Shaping a minibinder against a RelE/ParE family toxin

The surface our binder covers has two parts: a strand near the start of the target's chain, and a helical face where aromatic and aliphatic side chains lie among acidic ones. It belongs to a type II toxin-antitoxin system RelE/ParE family toxin from Agarilytica rhodophyticola.

Here is the target: MYKLRPLALQDTDNIYLYSVSEFGAVVGEKYYNDIFDAFELLSTRPELGKNHQAAANLKSFPCRSHVIFYRIVAGGIVVSRVLHKSMDVERHI

Here is our starting minibinder, 67 residues long: GLSKYAEIREALEKYLKENGIDPSDPVAMFLAFKEVAANYADLESEEGGLEARKLMRFFFRFMRSLQ

This is the structural model for those sequences.
């Protein structure tokens, strides 16, 4: 199972909105589904992410032009943020 | 039974009509959907991620039904 923190949910909404506004609804839907497919993968294979020094117990996993930041919990993961690769992680974690 | 998605659809259709939302504008449609769906989802539960995905699958199907 996976849970999205409020900011992570907002991140996924904003990714969808940007993708739709720039590339149309088909691209936006595909991008959204790829992000959530990655959440599902990480919920069953949480070791696939790399440890990240921005915070204790933080893991990162790349997906498209974004990086998923999450923590492992009993039963799955909690997604903290989904940030564009160009963003300063320490300012957004 | 008559699911929360039937309730969401009814509420969304009412919201779109009352607010004059252009169904050909996917950004406006998504924002309207998020406003309406907030009353029908527990995104803070352990299953909140799956719930968010189910809501978006409903939204994608709703958008296709308008074409």
């Amino acid at each position: 199972m996976y849970k999205l923190r409020p900011l992570a949910l907002q991140d996924t909404d904003n990714i969808y909105l940007y993708s739709v506004s720039e590339f149309g609804a088909v691209v936006g839907e595909k991008y959204y589904n790829d992000i959530f497919d990655a959440f599902e993968l990480l919920s069953t294979r949480p070791e696939l992410g790399k440890n990240h020094q921005a915070a204790a117990n933080l893991k990162s996993f790349p997906c498209r032009s974004h990086v998923i930041f999450y923590r492992i919990v009993a039963g799955g993961i909690v997604v903290s943020r989904v940030l564009h690769k160009s963003m300063d992680v320490e300012r957004h974690i | 039974g008559l699911s929360k998605y039937a309730e969401i659809r009814e509420a969304l259709e009412k919201y779109l009509k009352e607010n004059g939302i252009d169904p050909s504008d996917p950004v406006a449609m998504f924002l309207a959907f998020k406003e309406v769906a907030a009353n029908y989802a527990d995104l803070e539960s352990e299953e909140g991620g799956l719930e968010a995905r189910k809501l978006m699958r409903f939204f994608f199907r709703f958008m296709r039904s308008l074409q």

Every structure and every effect on binding here is computed rather than measured, and rests on how a structure prediction judges the interface. Each trial alters the current lead, the best design so far, and is compared with it. Residues belong to the binder unless I call them the target's.

1. Take E46->A in helix 3, with G49->F and F60->I in helix 4. E46 grazes the target's first residues, G49 hydrogen-bonds backbone to backbone with target Y2, and F60 lies against target Y16, E29 and Y32. Can you tell me whether these changes improve or worsen binding? They are predicted to worsen it. A46 skims target K3, F49 trades its backbone bond for packing against target K3 and L4, and I60 keeps only target E29. The lost bond and lost aromatic contacts are both plausible causes.

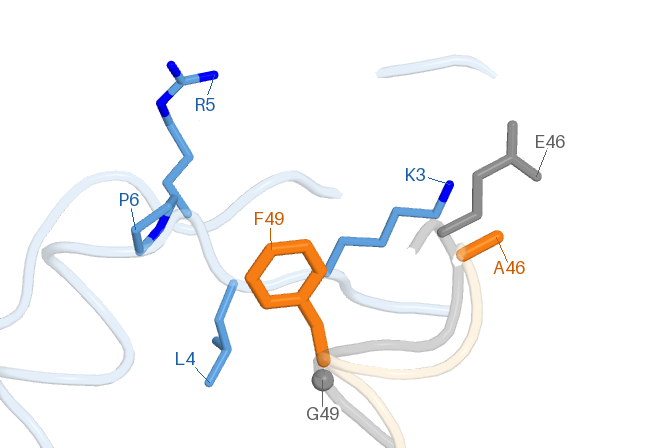
G49->F and E46->A near target K3 and L4, with the old binder laid onto the new pose; old side chains are gray, new ones orange and target residues blue. The close-ups each come from a single predicted structure, whose polar contacts are dashed; the discussion ignores those that don't recur across predictions.

2. F30, in helix 2, covers target D13, Y16 and L17. E44, in helix 3, has a backbone hydrogen bond to target K3, as G49 does to target Y2. So if I introduce F30->S, E44->Q and G49->M, does binding go down? Yes, predicted binding drops sharply. The pose shifts: S30 retains only target Y16, Q44 has no steady partner, and M49 meets target L9. Serine probably cannot replace a ring's broad nonpolar surface, though the lost strand bonds may also matter.

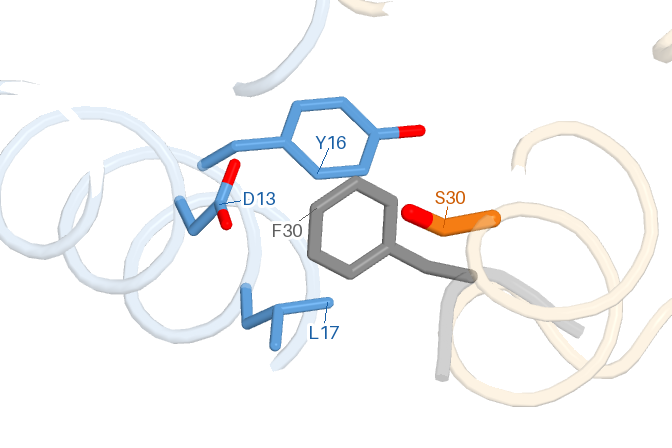
F30->S beside target D13, Y16 and L17.

3. R53, in helix 4, rests on target F36, hydrogen-bonds to the backbone of target N33 and F36, and forms a salt bridge with target D37. E44 bonds to target K3. Before I order E44->R and R53->K, tell me: do they hurt binding? No, the prediction is essentially neutral. R44 merely brushes target P6, and K53 keeps just the packing against target F36, suggesting that those polar links are dispensable here.

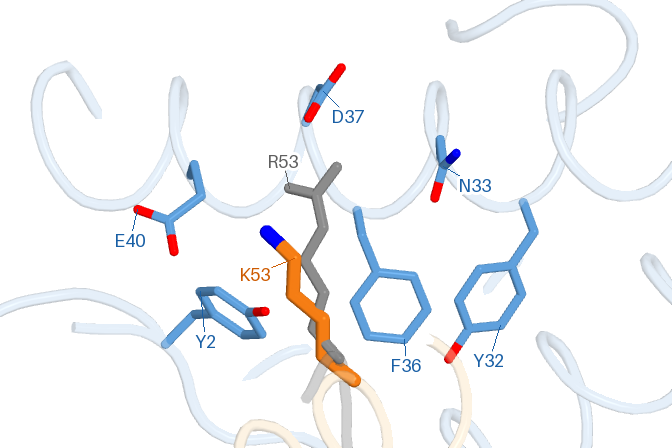
R53->K with target N33, F36 and D37.

4. K34, in helix 2, pairs with target D13. R53 engages target N33, F36 and D37, while M56, a turn along, touches target Y16 and Y32. Which direction does affinity move with K34->R, R53->N and M56->T? Nowhere much, as modelled. R34 preserves the salt bridge, N53 stays on target F36, and T56 packs and hydrogen-bonds with target Y32. R57 takes over the bridge to target D37 and L50 reaches target Y2, which may offset the losses.

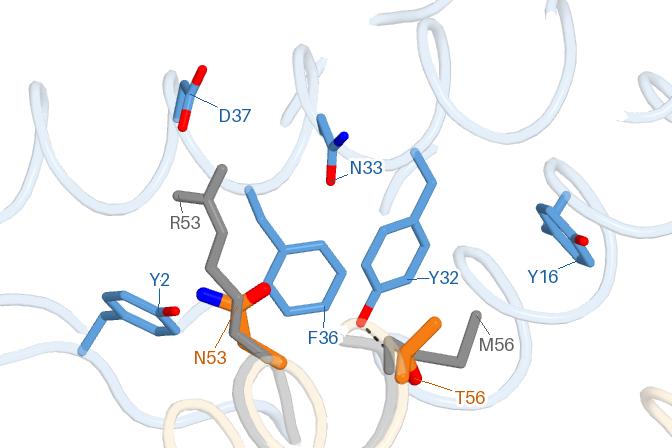
R53->N and M56->T among target Y16, Y32, F36 and D37.

5. L43, in helix 3, hardly reaches target L4 and L9. F60 sits against target Y16, E29 and Y32, and R64, in helix 4, forms a salt bridge with that glutamate. Do L43->V, F60->I and R64->D improve or worsen binding? They worsen it in the prediction. V43 settles against target L9, but I60 leaves both tyrosines and D64 has no lasting contact. The missing ring is a likely cause, and an acid near target E29 may add repulsion.

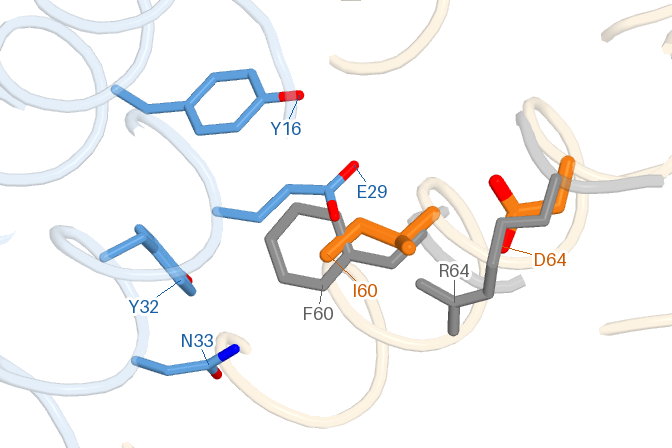
F60->I and R64->D with target Y16, E29 and Y32.

6. Recall that F30 covers target D13, Y16 and L17, G49 bonds to target Y2, and R64 pairs with target E29. If I introduce F30->Y, G49->D and R64->H, does binding fall? No, computed binding holds about steady. Y30 still covers target Y16 and L17, D49 lies along the strand and bonds to the backbone of target L4, and H64 hydrogen-bonds to target E29. Each replacement seems to preserve enough of the old role.

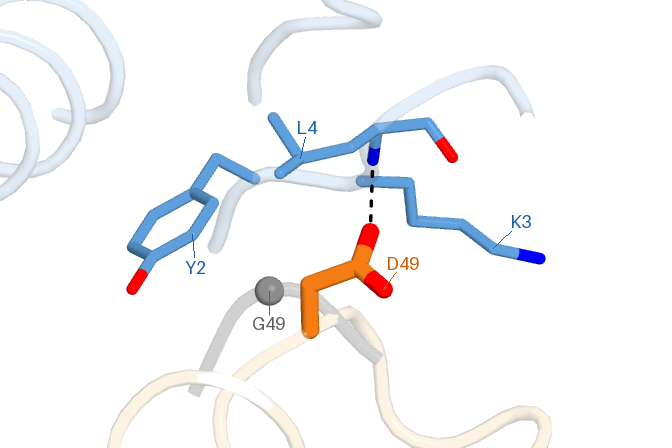
G49->D alongside target Y2, K3 and L4.

7. E47, in helix 3, has no regular partner on the target, whereas R53 meets target N33, F36 and D37. Before E47->D and R53->H go on the order sheet, do they hurt binding? No, they are predicted to be roughly neutral. D47 only grazes target M1 and Y2. H53 sets its ring against target Y32 and F36 and hydrogen-bonds to target N33, perhaps making up for the salt bridge.

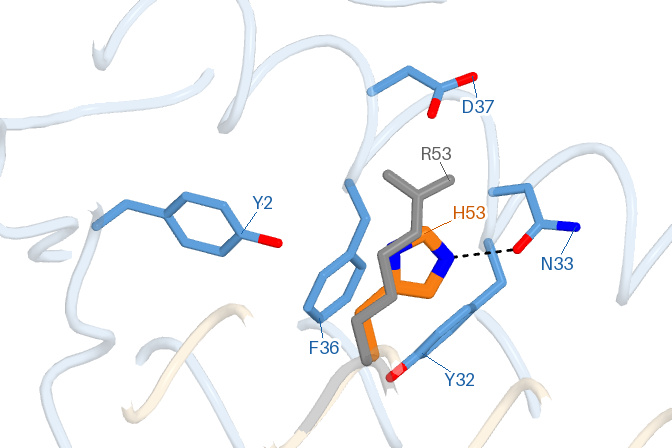
R53->H with target Y32, N33, F36 and D37.

8. In helix 4, F59 and F60 share target Y16, and F60 also touches target E29 and Y32. Which way does affinity move with F59->M and F60->L? Steeply downward, by prediction. M59 still reaches target Y16, but L60 holds only target E29. Both replacements are hydrophobic, so this patch apparently asks for more than grease, probably the size and flat face of a ring.

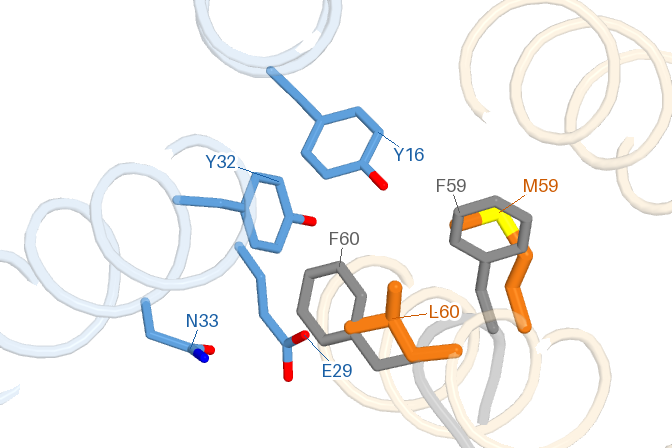
F60->L and F59->M beside target Y16, E29 and Y32.

9. E46 makes only glancing contact with target M1, Y2 and K3, and G49 bonds to target Y2. Can you tell me whether E46->W and G49->Q improve or worsen binding? They improve predicted binding, and both pass into the current lead. W46 spreads over target M1, Y2, K3, V73 and V78. Q49 contacts target K3, L4 and L9 and hydrogen-bonds to the backbone of target L4. Burying more of the strand plausibly outweighs the loss of R53's bridge to target D37, though neither change is tested alone.

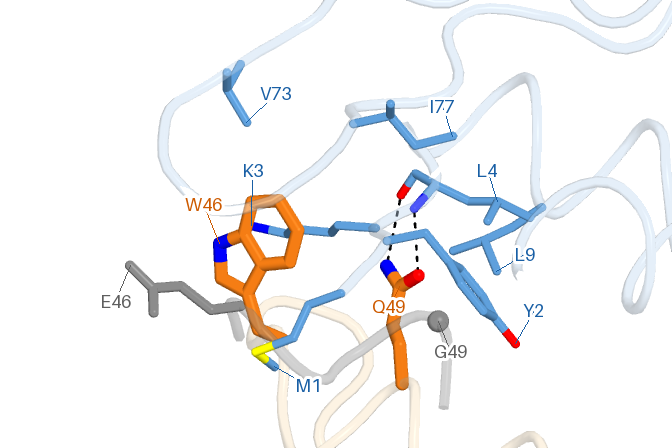
E46->W and G49->Q among target M1, Y2, K3, L4, L9 and V73.

10. W46 now covers the target's first residues and its V73 and V78, while E47 remains unengaged. So if I introduce W46->L and E47->L, does binding go down? Yes, it drops in the prediction. L46 scarcely reaches target L9, L47 only brushes target K3, and E44 loses its bond to that lysine. In this setting, two leucines seem unable to replace tryptophan's broad surface.

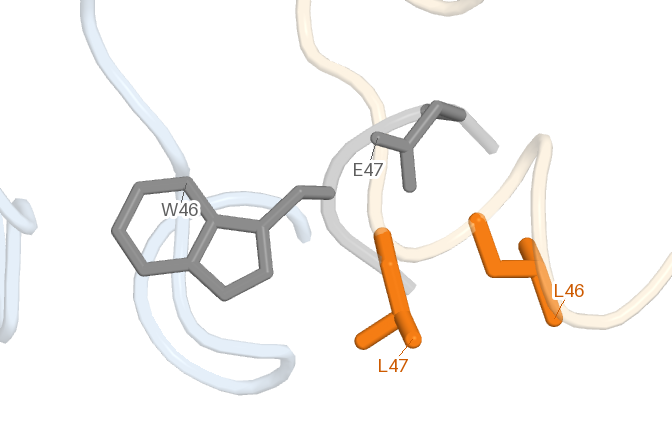
W46->L and E47->L, with the old binder laid onto the new pose and no target residue near enough to draw.

11. V27, in helix 2, touches target L17 and S21. R53 now meets target N33 and F36, and F60 nestles among target Y16, E29, Y32 and N33. Before I order V27->T, R53->K and F60->R, do they hurt binding? Yes, modelled binding suffers badly. T27 keeps only target L17, while K53 and R60 form salt bridges with target D37 and E29, respectively. Since K53 is tolerated in trial 3, suspicion falls on R60 leaving the tyrosines, and possibly on the more polar T27.

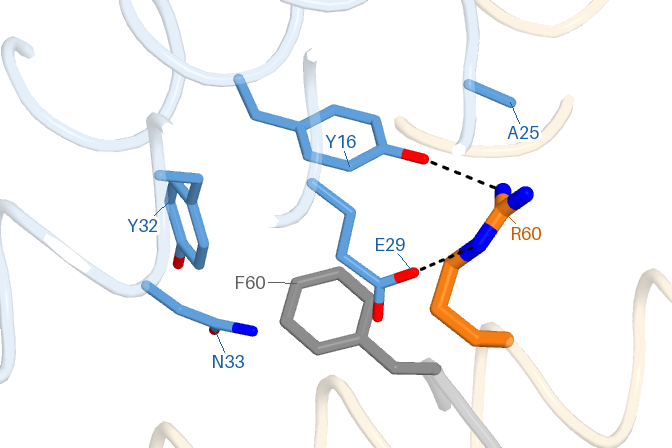
F60->R with target Y16, E29, Y32 and N33.

12. F30 lies over target D13, Y16 and L17, E44 bonds to target K3, and R64 pairs with target E29. Where does affinity go with F30->Y, E44->Q and R64->V? It is expected to stay about where it is. Y30 keeps the packing and adds a hydrogen bond to target D13, Q44 retains the backbone bond, and V64 loses touch. A ring again seems sufficient at position 30, and the salt bridge at 64 looks optional.

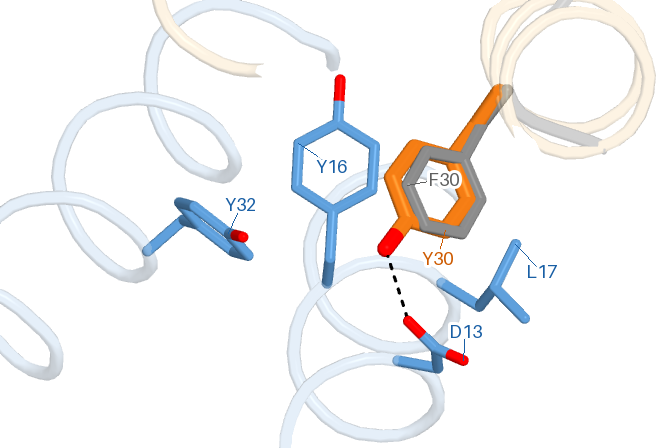
F30->Y beside target D13, Y16 and L17.

13. Neither E47 nor G48, in the loop after helix 3, holds the target steadily, while Q49 contacts target K3, L4 and L9. Do E47->L, G48->N and Q49->G improve or worsen binding? They improve it, as computed, and this variant becomes the current lead. L47 and G49 bond backbone to backbone with target L4 and Y2, respectively, and N48 grazes target Y2. L47 also packs against target P6 and L9, W46 moves onto target L9, and L50 meets target Y2. Leucine at 47 makes no such contacts in trial 10, so its neighbours probably help it settle along the strand.

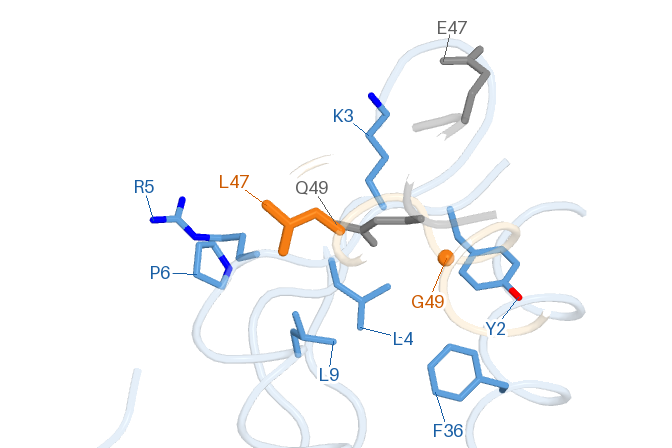
Q49->G and E47->L along target Y2, L4, P6 and L9.

14. P26, in helix 2, touches target V20, K34 pairs with target D13, and L47 engages target L4, P6 and L9. If I introduce P26->Y, K34->L and L47->I, does binding go down? Yes, the predicted drop is large. Y26 reaches target V20 and A25, L34 touches target D13 without balancing its charge, and I47 keeps its backbone bond but loses target P6. An unpaired acid, a poorer fit for isoleucine's branched shape and the loss of proline's rigidity could each contribute.

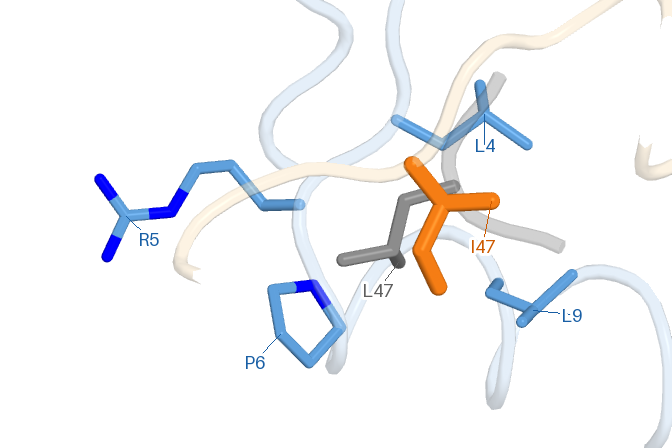
L47->I with target L4, R5, P6 and L9.

15. K34 supplies the salt bridge to target D13, and F60 rests against target Y16, E29 and Y32. Before K34->Y and F60->K go on the order sheet, tell me: do they hurt binding? Yes, predicted binding suffers greatly. The binder cannot be placed on the target with confidence, so there are no new contacts to explain the result. Removing a charge pair and an aromatic anchor together is a reasonable guess.

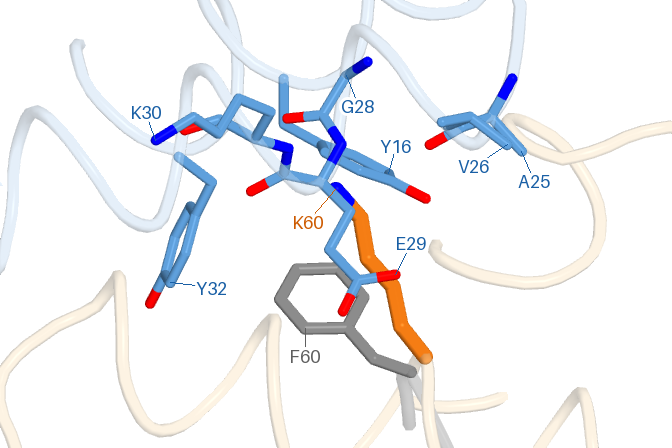
F60->K near target Y16, E29 and Y32, with the variant laid onto the earlier design's pose.

16. L47 bonds to target L4 and covers target P6 and L9, while L50, in helix 4, leans on target Y2. Which direction does affinity move with L47->P and L50->F? Downward, according to the prediction. P47 keeps the backbone bond but gives up the packing, and F50 only skims target Y2. The leucine side chains appear to supply a fit that backbone pairing alone cannot.

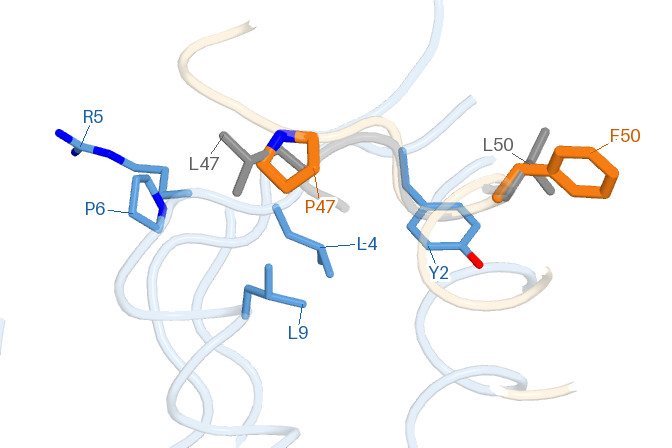
L47->P and L50->F beside target Y2, L4, P6 and L9.

17. P26 sits on target V20, and F60 on target Y16, E29 and Y32. Can you tell me whether P26->I and F60->R improve or worsen binding? They worsen modelled binding severely. I26 still touches target V20, while R60 gains a salt bridge with target E29 and abandons both tyrosines. As in trial 11, a charge pair seems a poor exchange for aromatic packing, although losing the proline may share the blame.

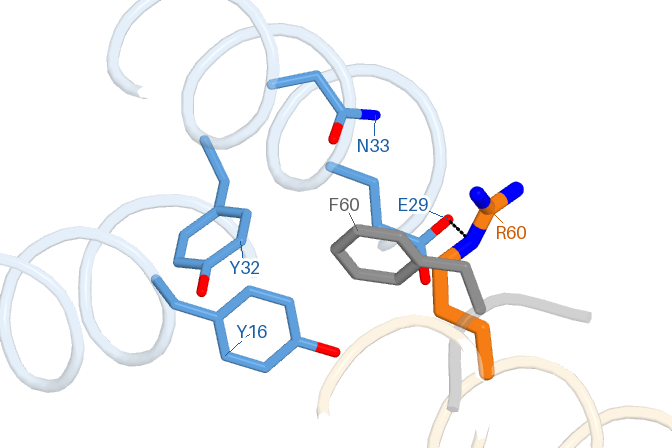
F60->R among target Y16, E29, Y32 and N33.

The best design overall comes from trial 13. It carries E46->W, E47->L and G48->N, with glycine restored at 49. It is predicted to bind far better than the start, and its interface is modelled with confidence.

Here is its sequence: GLSKYAEIREALEKYLKENGIDPSDPVAMFLAFKEVAANYADLESWLNGLEARKLMRFFFRFMRSLQ

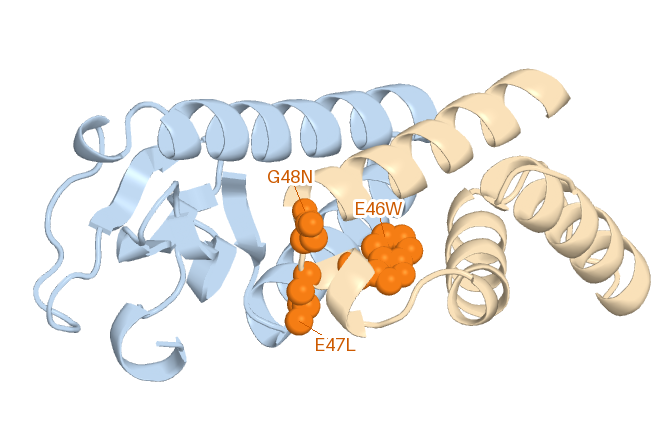
The whole final complex, with the target pale blue, the binder pale orange and the side chains that differ from the start as orange spheres.

So what does this target want from a binder? Along the strand, the predictions favor backbone pairing surrounded by nonpolar packing: L47 and G49 bonded to target L4 and Y2, W46 and L47 against target L9, and L50 against target Y2. Treat that segment as a unit, since its gains come from grouped changes.

On the helical face, they favor phenylalanine at 60 against target Y16 and Y32, phenylalanine or tyrosine at 30 over target Y16 and L17, and lysine or arginine at 34 beside target D13. Positions 44, 53 and 64 accept more variety.

Above all, the predictions argue against giving up the ring at 60, since every aliphatic or charged replacement tried accompanies a loss, though always alongside other changes. With the same caution, avoid serine at 30, an uncharged residue at 34, replacing P26, shrinking W46, and isoleucine or proline at 47.